# An antibody Fv against a WYL domain-containing protein

The target was a WYL domain-containing protein from Nocardioides, possibly a single domain of it.

Target sequence: SGALAALREAVETATTVVITYVDNHGTRSDRVVEPVRVEGGQLVARDRRADDTRAYAVHRILDVRPAES

Starting Fv: VH: EVQLVESGGGLVQPGGSLRLSCAASGFSLSDYGIHWVRQAPGKGLEWVAYIRPSRGSIYYADSVKGRFTISADTSKNTAYLQMNSLRAEDTAVYYCARKPGIEIGGAPSTGAFKYWGQGTLVTVSS VL: DIQMTQSPSSLSASVGDRVTITCRASQSVDDYVAWYQQKPGKAPKLLIYSTSYLASGVPSRFSGSRSGTDFTLTISSLQPEDFATYYCQQTDDPKATFGQGTKVEIK

The predicted pose of the binder on its target:
Amino acid sequence: SGALAALREAVETATTVVITYVDNHGTRSDRVVEPVRVEGGQLVARDRRADDTRAYAVHRILDVRPAES
Amino acid sequence: EVQLVESGGGLVQPGGSLRLSCAASGFSLSDYGIHWVRQAPGKGLEWVAYIRPSRGSIYYADSVKGRFTISADTSKNTAYLQMNSLRAEDTAVYYCARKPGIEIGGAPSTGAFKYWGQGTLVTVSS
Amino acid sequence: DIQMTQSPSSLSASVGDRVTITCRASQSVDDYVAWYQQKPGKAPKLLIYSTSYLASGVPSRFSGSRSGTDFTLTISSLQPEDFATYYCQQTDDPKATFGQGTKVEIK
Repeated sequence: SGALAALREAVETATTVVITYVDNHGTRSDRVVEPVRVEGGQLVARDRRADDTRAYAVHRILDVRPAES
Repeated sequence: EVQLVESGGGLVQPGGSLRLSCAASGFSLSDYGIHWVRQAPGKGLEWVAYIRPSRGSIYYADSVKGRFTISADTSKNTAYLQMNSLRAEDTAVYYCARKPGIEIGGAPSTGAFKYWGQGTLVTVSS
Repeated sequence: DIQMTQSPSSLSASVGDRVTITCRASQSVDDYVAWYQQKPGKAPKLLIYSTSYLASGVPSRFSGSRSGTDFTLTISSLQPEDFATYYCQQTDDPKATFGQGTKVEIK
């Protein structure tokens, strides 16, 4: 809920964020992403490391914070 | 229909140069990146270079850095691989490839090369 | 750079066999691994993306899985059209490196 609100705000303001994401095996990673949209329980965002668009399950996002730039 | 067509391959002597072209249709290079992948005869696939014009992103494999230059002309919807100081080990079929992009309806990104050209052969030989 | 170590380099199998090919990433790539099939004289064809998602039109006998940095392509019942070379690829980095390939041959 708090993460969802933060993600929607980041989409609206075109703000790059760092998400803490948990994969199917419980492994955590921090990903610098540029949110495109939130729909269907997913964040669609450009992953900065991969220079590619990915979908992240919102329920697997533990934390959202602005990227330092 | 997304299509990629490579051209510009041929026979060249060591130390020579060639420029490969990747003509794109069915999409705009202003929206997508293009990768070059090569395959030496009887060998595996080797990623070579990447350009994404909209982001200004350019990356090279260490094996070609400093010798190859990737570029794009979005008005011609064509990507280029300028290959200088060519060596025998650069002999390969060169493919250009593209990822599928963002799917409407929230489908997961593939992250993978769905679209490939037919390849163009570069032979570096004395 | 991220290395993808693929094994075996070749295998012989019969129609109907279960075939397993493994690829290990030198560091975490999350689930961003793809698998390709390539037949002689043709460009590679995407089979699997993001570890386990089948590309459009790919038969369900193909599947992918992950354990840590180990990724597996499985063909549950090998068909005549499946004799080809298979490659894994990590896509977690713009330098999207490939494994060395696995040639699947008729026994």

The site lay mainly on strands, with loops contributing Asn24, His25, Arg49 and Ala50. It was highly charged, bearing Arg31, Arg46, Arg49 and Arg54 alongside Asp23, Glu34, Asp51 and Asp52.

Binder residues are marked VH or VL and numbered sequentially along each chain; unmarked residues belong to the target. Each design was made from the incumbent, the best so far, and compared with it. All structures and binding outcomes here are predictions, with no experimental measurement behind them.

1. In the VL Tyr32 to Asp variant, the predicted interaction was greatly weakened. The tyrosine, in CDR-L1, had packed against Arg54 and hydrogen-bonded to it; with aspartate, no reliable complex emerged. An aromatic face can cradle an arginine side chain, and a short carboxylate was apparently no substitute.

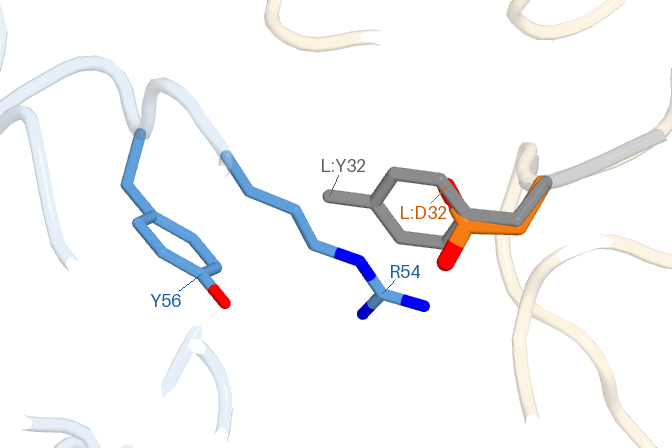
VL Tyr32 to Asp, overlaid on the earlier pose near Arg54 and Tyr56, with the old side chain gray, the new orange and target residues blue. Throughout, dashed lines are the polar contacts of just the one model drawn; the text counts only contacts that most of the models share.

2. Once VL Tyr32 to Phe and VL Pro94 to Val were introduced, the Fv became a tighter predicted binder and the new incumbent. Phenylalanine kept the packing on Arg54 without the hydrogen bond. In CDR-L3, valine retained proline's contact with Ala50, reached Asp51 and formed a backbone hydrogen bond with Arg49, plausibly using the amide hydrogen that proline lacks. VH Arg52 also gained a salt bridge to Asp51.

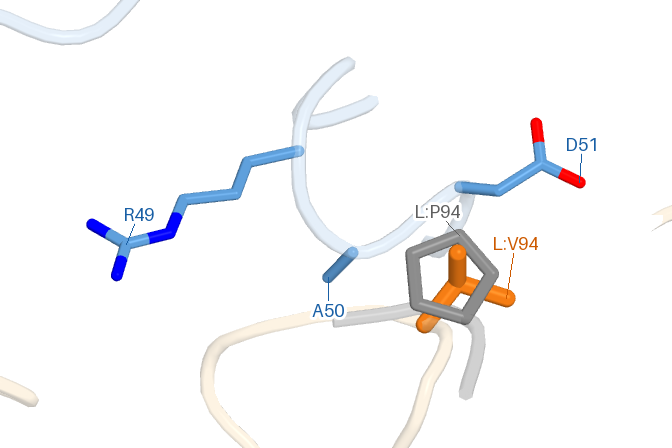
VL Pro94 to Val beside Arg49, Ala50 and Asp51.

3. Relative to the incumbent, VL Ser28 to Glu, Asp31 to Gly, Asp92 to Asn and Asp93 to Tyr together weakened the modelled association. VL Asp92 had formed salt bridges with Arg31, Arg49 and Arg54, whereas asparagine only grazed Arg49 and Ala50. VL Tyr93 still packed on Arg49 but could not pair with its charge, and VL Gly31 lost a hydrogen bond to His25. Removing acids from this basic patch was the likely cost.

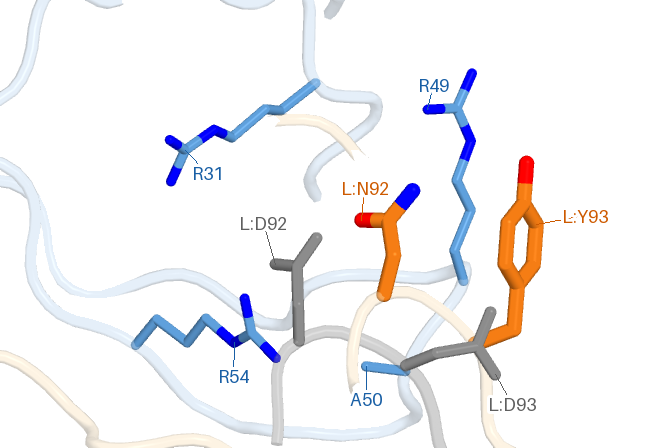
VL Asp92 to Asn and Asp93 to Tyr, with Arg31, Arg49, Ala50 and Arg54.

4. Taken on its own, VL Asp30 to Trp appeared binding-neutral in the model and was not retained. The aspartate had paired with Arg31 but sat close to the like-charged Asp23. Tryptophan instead packed against Tyr21, Asp23, Arg31 and Tyr56 and hydrogen-bonded to Ser29. Broader packing and relief of repulsion may have offset the lost charge pairing.

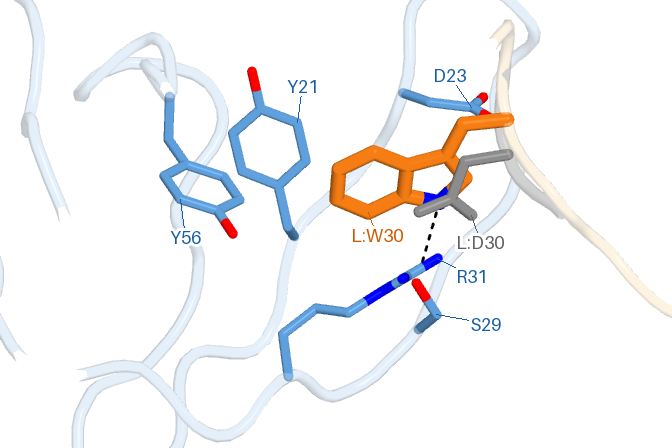
VL Asp30 to Trp among Tyr21, Asp23, Ser29, Arg31 and Tyr56.

5. In the design combining VH Arg55 to Ser, VH Ile102 to Tyr, VL Thr91 to Ser and VL Val94 to Thr, the predicted interaction was weakened. Both VL replacements kept their backbone hydrogen bonds, and VH Tyr102 packed on Val44 and Thr53. VH Ser55, however, lost arginine's salt bridges to Glu34 and Asp51, while other VH bonds to Asp51 and Asp52 also disappeared. These polar losses probably mattered, although no edit was isolated.

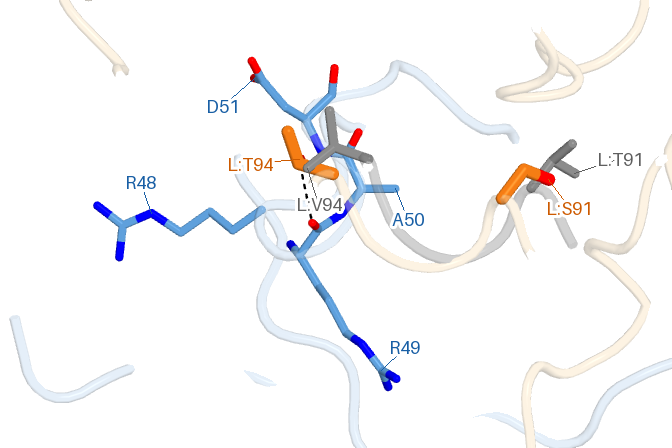
VL Val94 to Thr and Thr91 to Ser, with Arg48, Arg49, Ala50 and Asp51.

6. Once VL Gln27 to Asp, Phe32 to Gln, Asp92 to Gln and Val94 to Ser were introduced, the Fv became a far weaker predicted binder, with no dependable placement on the target. The edits removed the ring against Arg54, the carboxylate serving three arginines and the nonpolar side chain against Ala50. Neutral polar groups seemingly could not replace that combination.

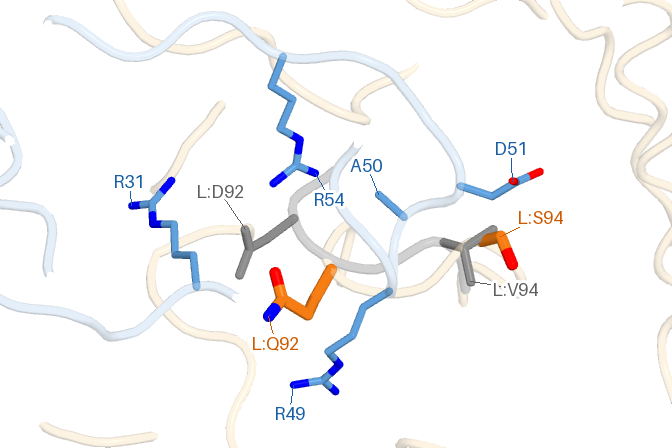
VL Asp92 to Gln and Val94 to Ser, with Arg31, Arg49, Ala50, Asp51 and Arg54.

7. Relative to the incumbent, VH Ile102 to Phe strengthened the computed association and was carried forward. This CDR-H3 isoleucine had packed on Thr53, Arg54 and Ala55, whereas phenylalanine packed only on Thr53. A flat ring may have fitted the strand surface better, but the contacts did not explain the gain.

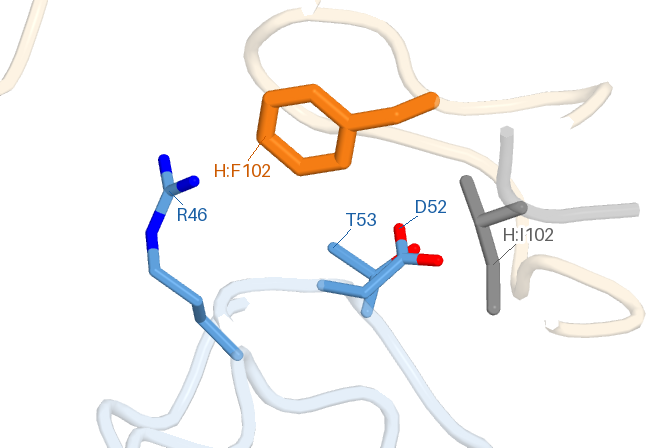
VH Ile102 to Phe near Arg46, Asp52 and Thr53, with the old binder overlaid on the new pose.

8. Taken together, VH Arg55 to Gln and VL Asp31 to Leu appeared to disfavor binding strongly in the model. Neither new side chain held a stable contact, the Fv shifted, and VH Ser57 lost its hydrogen bond to Asp51. VL Asp31 had offered only a like-charge approach to Asp23, so the likelier cause was the loss of the CDR-H2 arginine's bridges to Glu34 and Asp51.

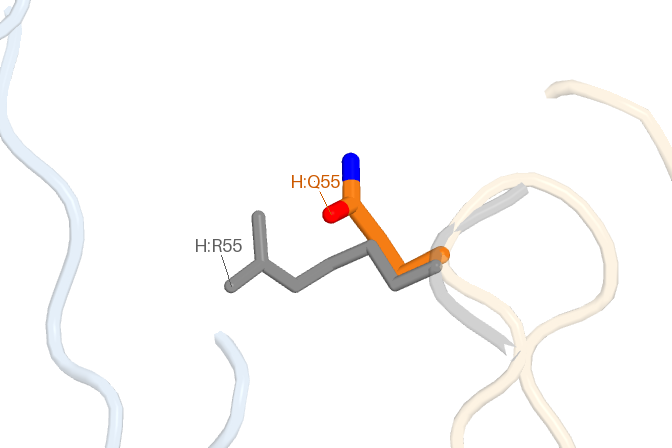
VH Arg55 to Gln, with the old binder overlaid on the new pose and no target residue near enough to draw.

9. In the design combining VH Gly101 to Pro, VH Gly106 to Gln, VH Gly111 to Arg and VL Gln27 to Arg, the predicted interaction was strengthened, making this the incumbent. VH Arg111 formed a salt bridge with Asp52, which glycine had only brushed. VH Pro101 and VH Gln106 made no lasting contact, though replacing glycines may have stiffened CDR-H3. VL Arg27 lay near the like-charged Arg49, which lost its bridge to VL Asp93. The Asp52 pairing was a plausible benefit, but credit belonged to the set.

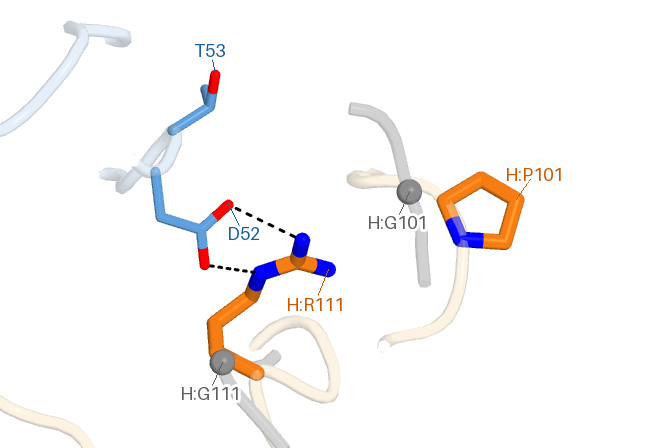
VH Gly111 to Arg and Gly101 to Pro, with Asp52 and Thr53.

10. Once VL Phe32 to Tyr was introduced, the Fv became neither a tighter nor a weaker predicted binder, and phenylalanine stayed. Both rings packed on Arg54, so the hydroxyl seemed dispensable. By inference, the gain in design 2 owed more to VL Val94, although the background had since changed.

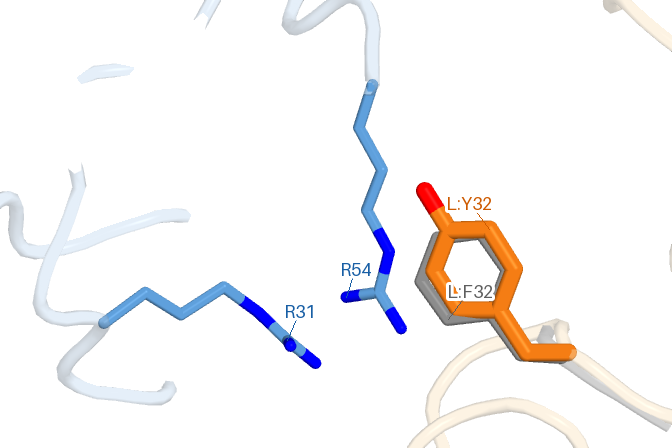
VL Phe32 to Tyr beside Arg31 and Arg54.

11. Relative to the incumbent, VH Arg55 to Met, VH Phe102 to Ile, VL Arg27 to Ser and VL Asp92 to Gly greatly weakened the modelled association. Methionine preserved packing on Arg46 but no salt bridges, and glycine gave up those to Arg31, Arg49 and Arg54. Isoleucine packed only on Thr53, where the ring had by now also covered Val44 and Arg54. The Fv shifted, probably because charged anchors on both chains were gone.

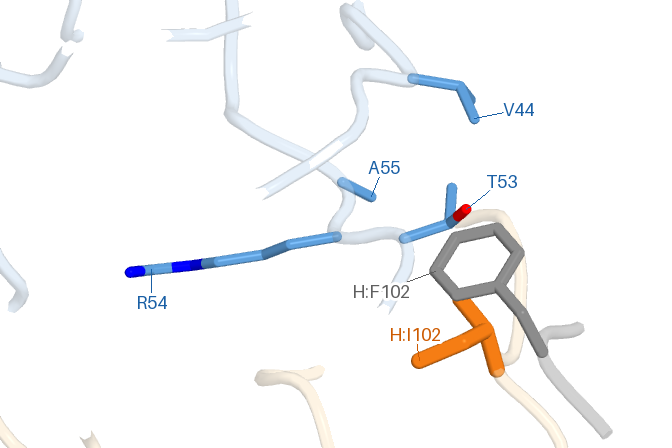
VH Phe102 to Ile, with Val44, Thr53, Arg54 and Ala55.

12. Taken on its own, VH Ser57 to Pro appeared to disfavor binding in the model. Proline could not reproduce serine's hydrogen bond to Asp51. VH Tyr50 also lost its bond to the Asp51 backbone, and VH Arg55 its bridge to Glu34, suggesting that the rigid residue disturbed its CDR-H2 neighbors.

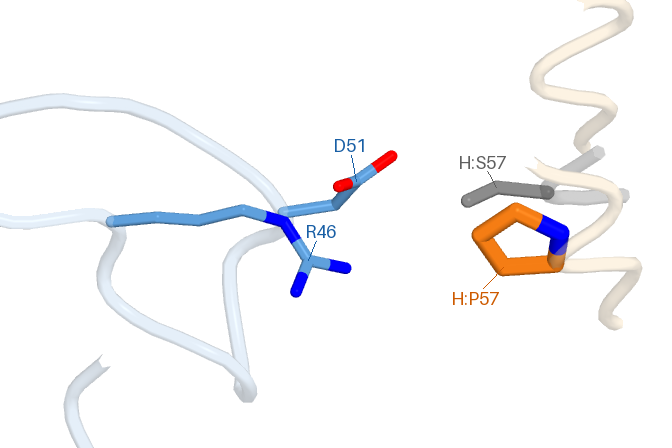
VH Ser57 to Pro near Arg46 and Asp51.

13. In the design combining VH Arg55 to Met with VL Arg27 to Met, Asp31 to Asn and Thr91 to Ala, the predicted interaction was greatly weakened. VH Met55 again packed on Arg46 without pairing with Glu34 or Asp51, and VL Ala91 lost the backbone hydrogen bond to Arg54. The other two positions had been peripheral. VH Arg52 and VH Lys99 also lost their bridges to Asp51 and Asp52, pointing to a wider loosening around the target's acids.

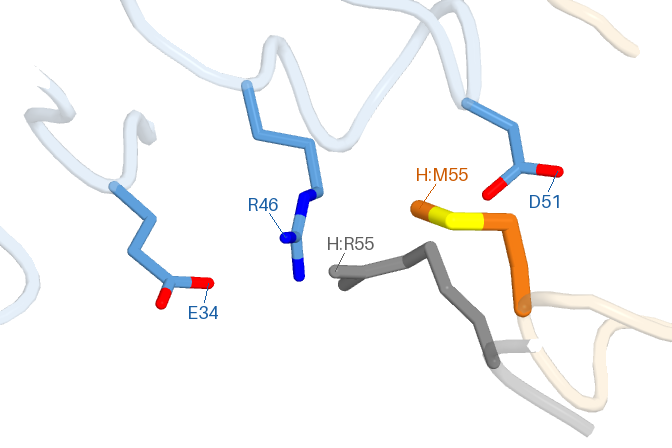
VH Arg55 to Met, with Glu34, Arg46 and Asp51.

14. Once VH Phe102 to Ile was introduced alone, the Fv became a weaker predicted binder. Packing on Val44, Thr53 and Arg54 gave way to glancing contact with Asp52 and Thr53, and several polar bonds elsewhere were lost. New contacts from VH Ile104 and VH Arg111 evidently did not compensate. As in design 7, the ring was preferred.

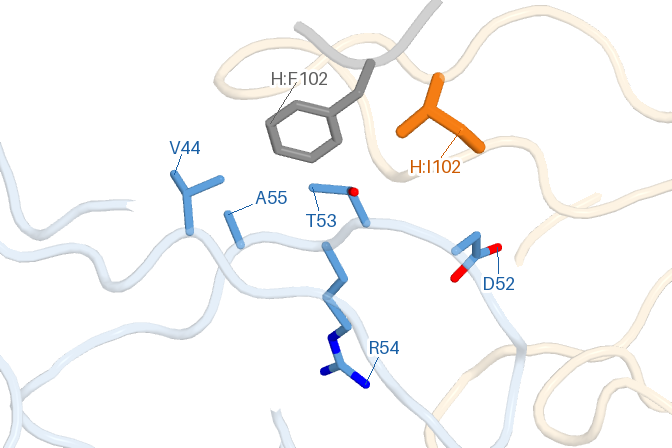
VH Phe102 to Ile, with Val44, Asp52, Thr53, Arg54 and Ala55.

15. Relative to the incumbent, VL Asp30 to Leu and Asp92 to Asn greatly weakened the computed association, leaving no credible pose. Both aspartates had paired with Arg31, and VL Asp92 also with Arg49 and Arg54. Because VL position 30 had tolerated tryptophan, neutralizing VL Asp92 was the stronger suspect, though leucine may have contributed.

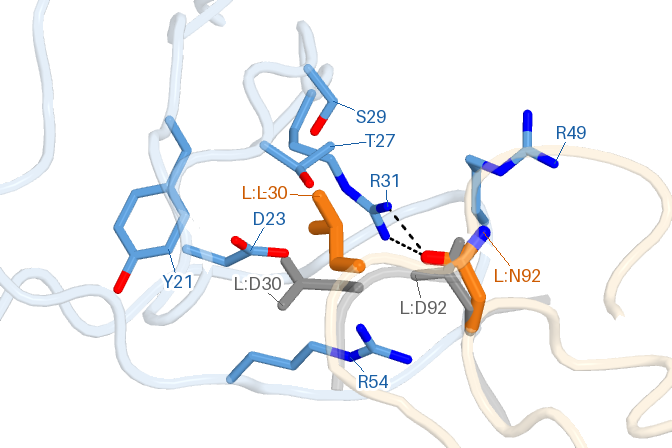
VL Asp92 to Asn and Asp30 to Leu, with Tyr21, Asp23, Thr27, Ser29, Arg31, Arg49 and Arg54.

Design 9 was the best overall, with a confidently modelled interface and far better predicted binding than the start. It carried VH Pro101, Phe102, Gln106 and Arg111, and VL Arg27, Phe32 and Val94.

Final Fv: VH: EVQLVESGGGLVQPGGSLRLSCAASGFSLSDYGIHWVRQAPGKGLEWVAYIRPSRGSIYYADSVKGRFTISADTSKNTAYLQMNSLRAEDTAVYYCARKPPFEIGQAPSTRAFKYWGQGTLVTVSS VL: DIQMTQSPSSLSASVGDRVTITCRASRSVDDFVAWYQQKPGKAPKLLIYSTSYLASGVPSRFSGSRSGTDFTLTISSLQPEDFATYYCQQTDDVKATFGQGTKVEIK

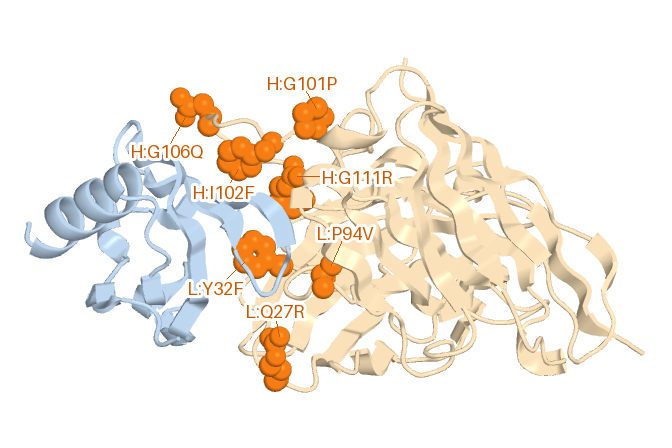
The final complex, with the target pale blue, the binder pale orange and side chains differing from the start as orange spheres.

The predictions favored matching charges on both sides of the site. The target's Arg31, Arg49 and Arg54 called for a carboxylate at VL 92. Its Glu34, Asp51 and Asp52 suited the basic VH Arg52, Arg55, Lys99 and Arg111, with VH Tyr50 and Ser57 hydrogen-bonding to Asp51. Every design that replaced VL Asp92 or VH Arg55 fared worse, although always alongside other edits.

The models also favored phenylalanine or tyrosine at VL 32 against Arg54, phenylalanine at VH 102 over Val44, Thr53 and Arg54, and probably valine at VL 94, with its backbone free to bond to Arg49. VL 30 accepted either aspartate or tryptophan. The changes to avoid were neutralizing the principal charged anchors, putting aspartate at VL 32, returning to isoleucine at VH 102 and placing proline at VH 57.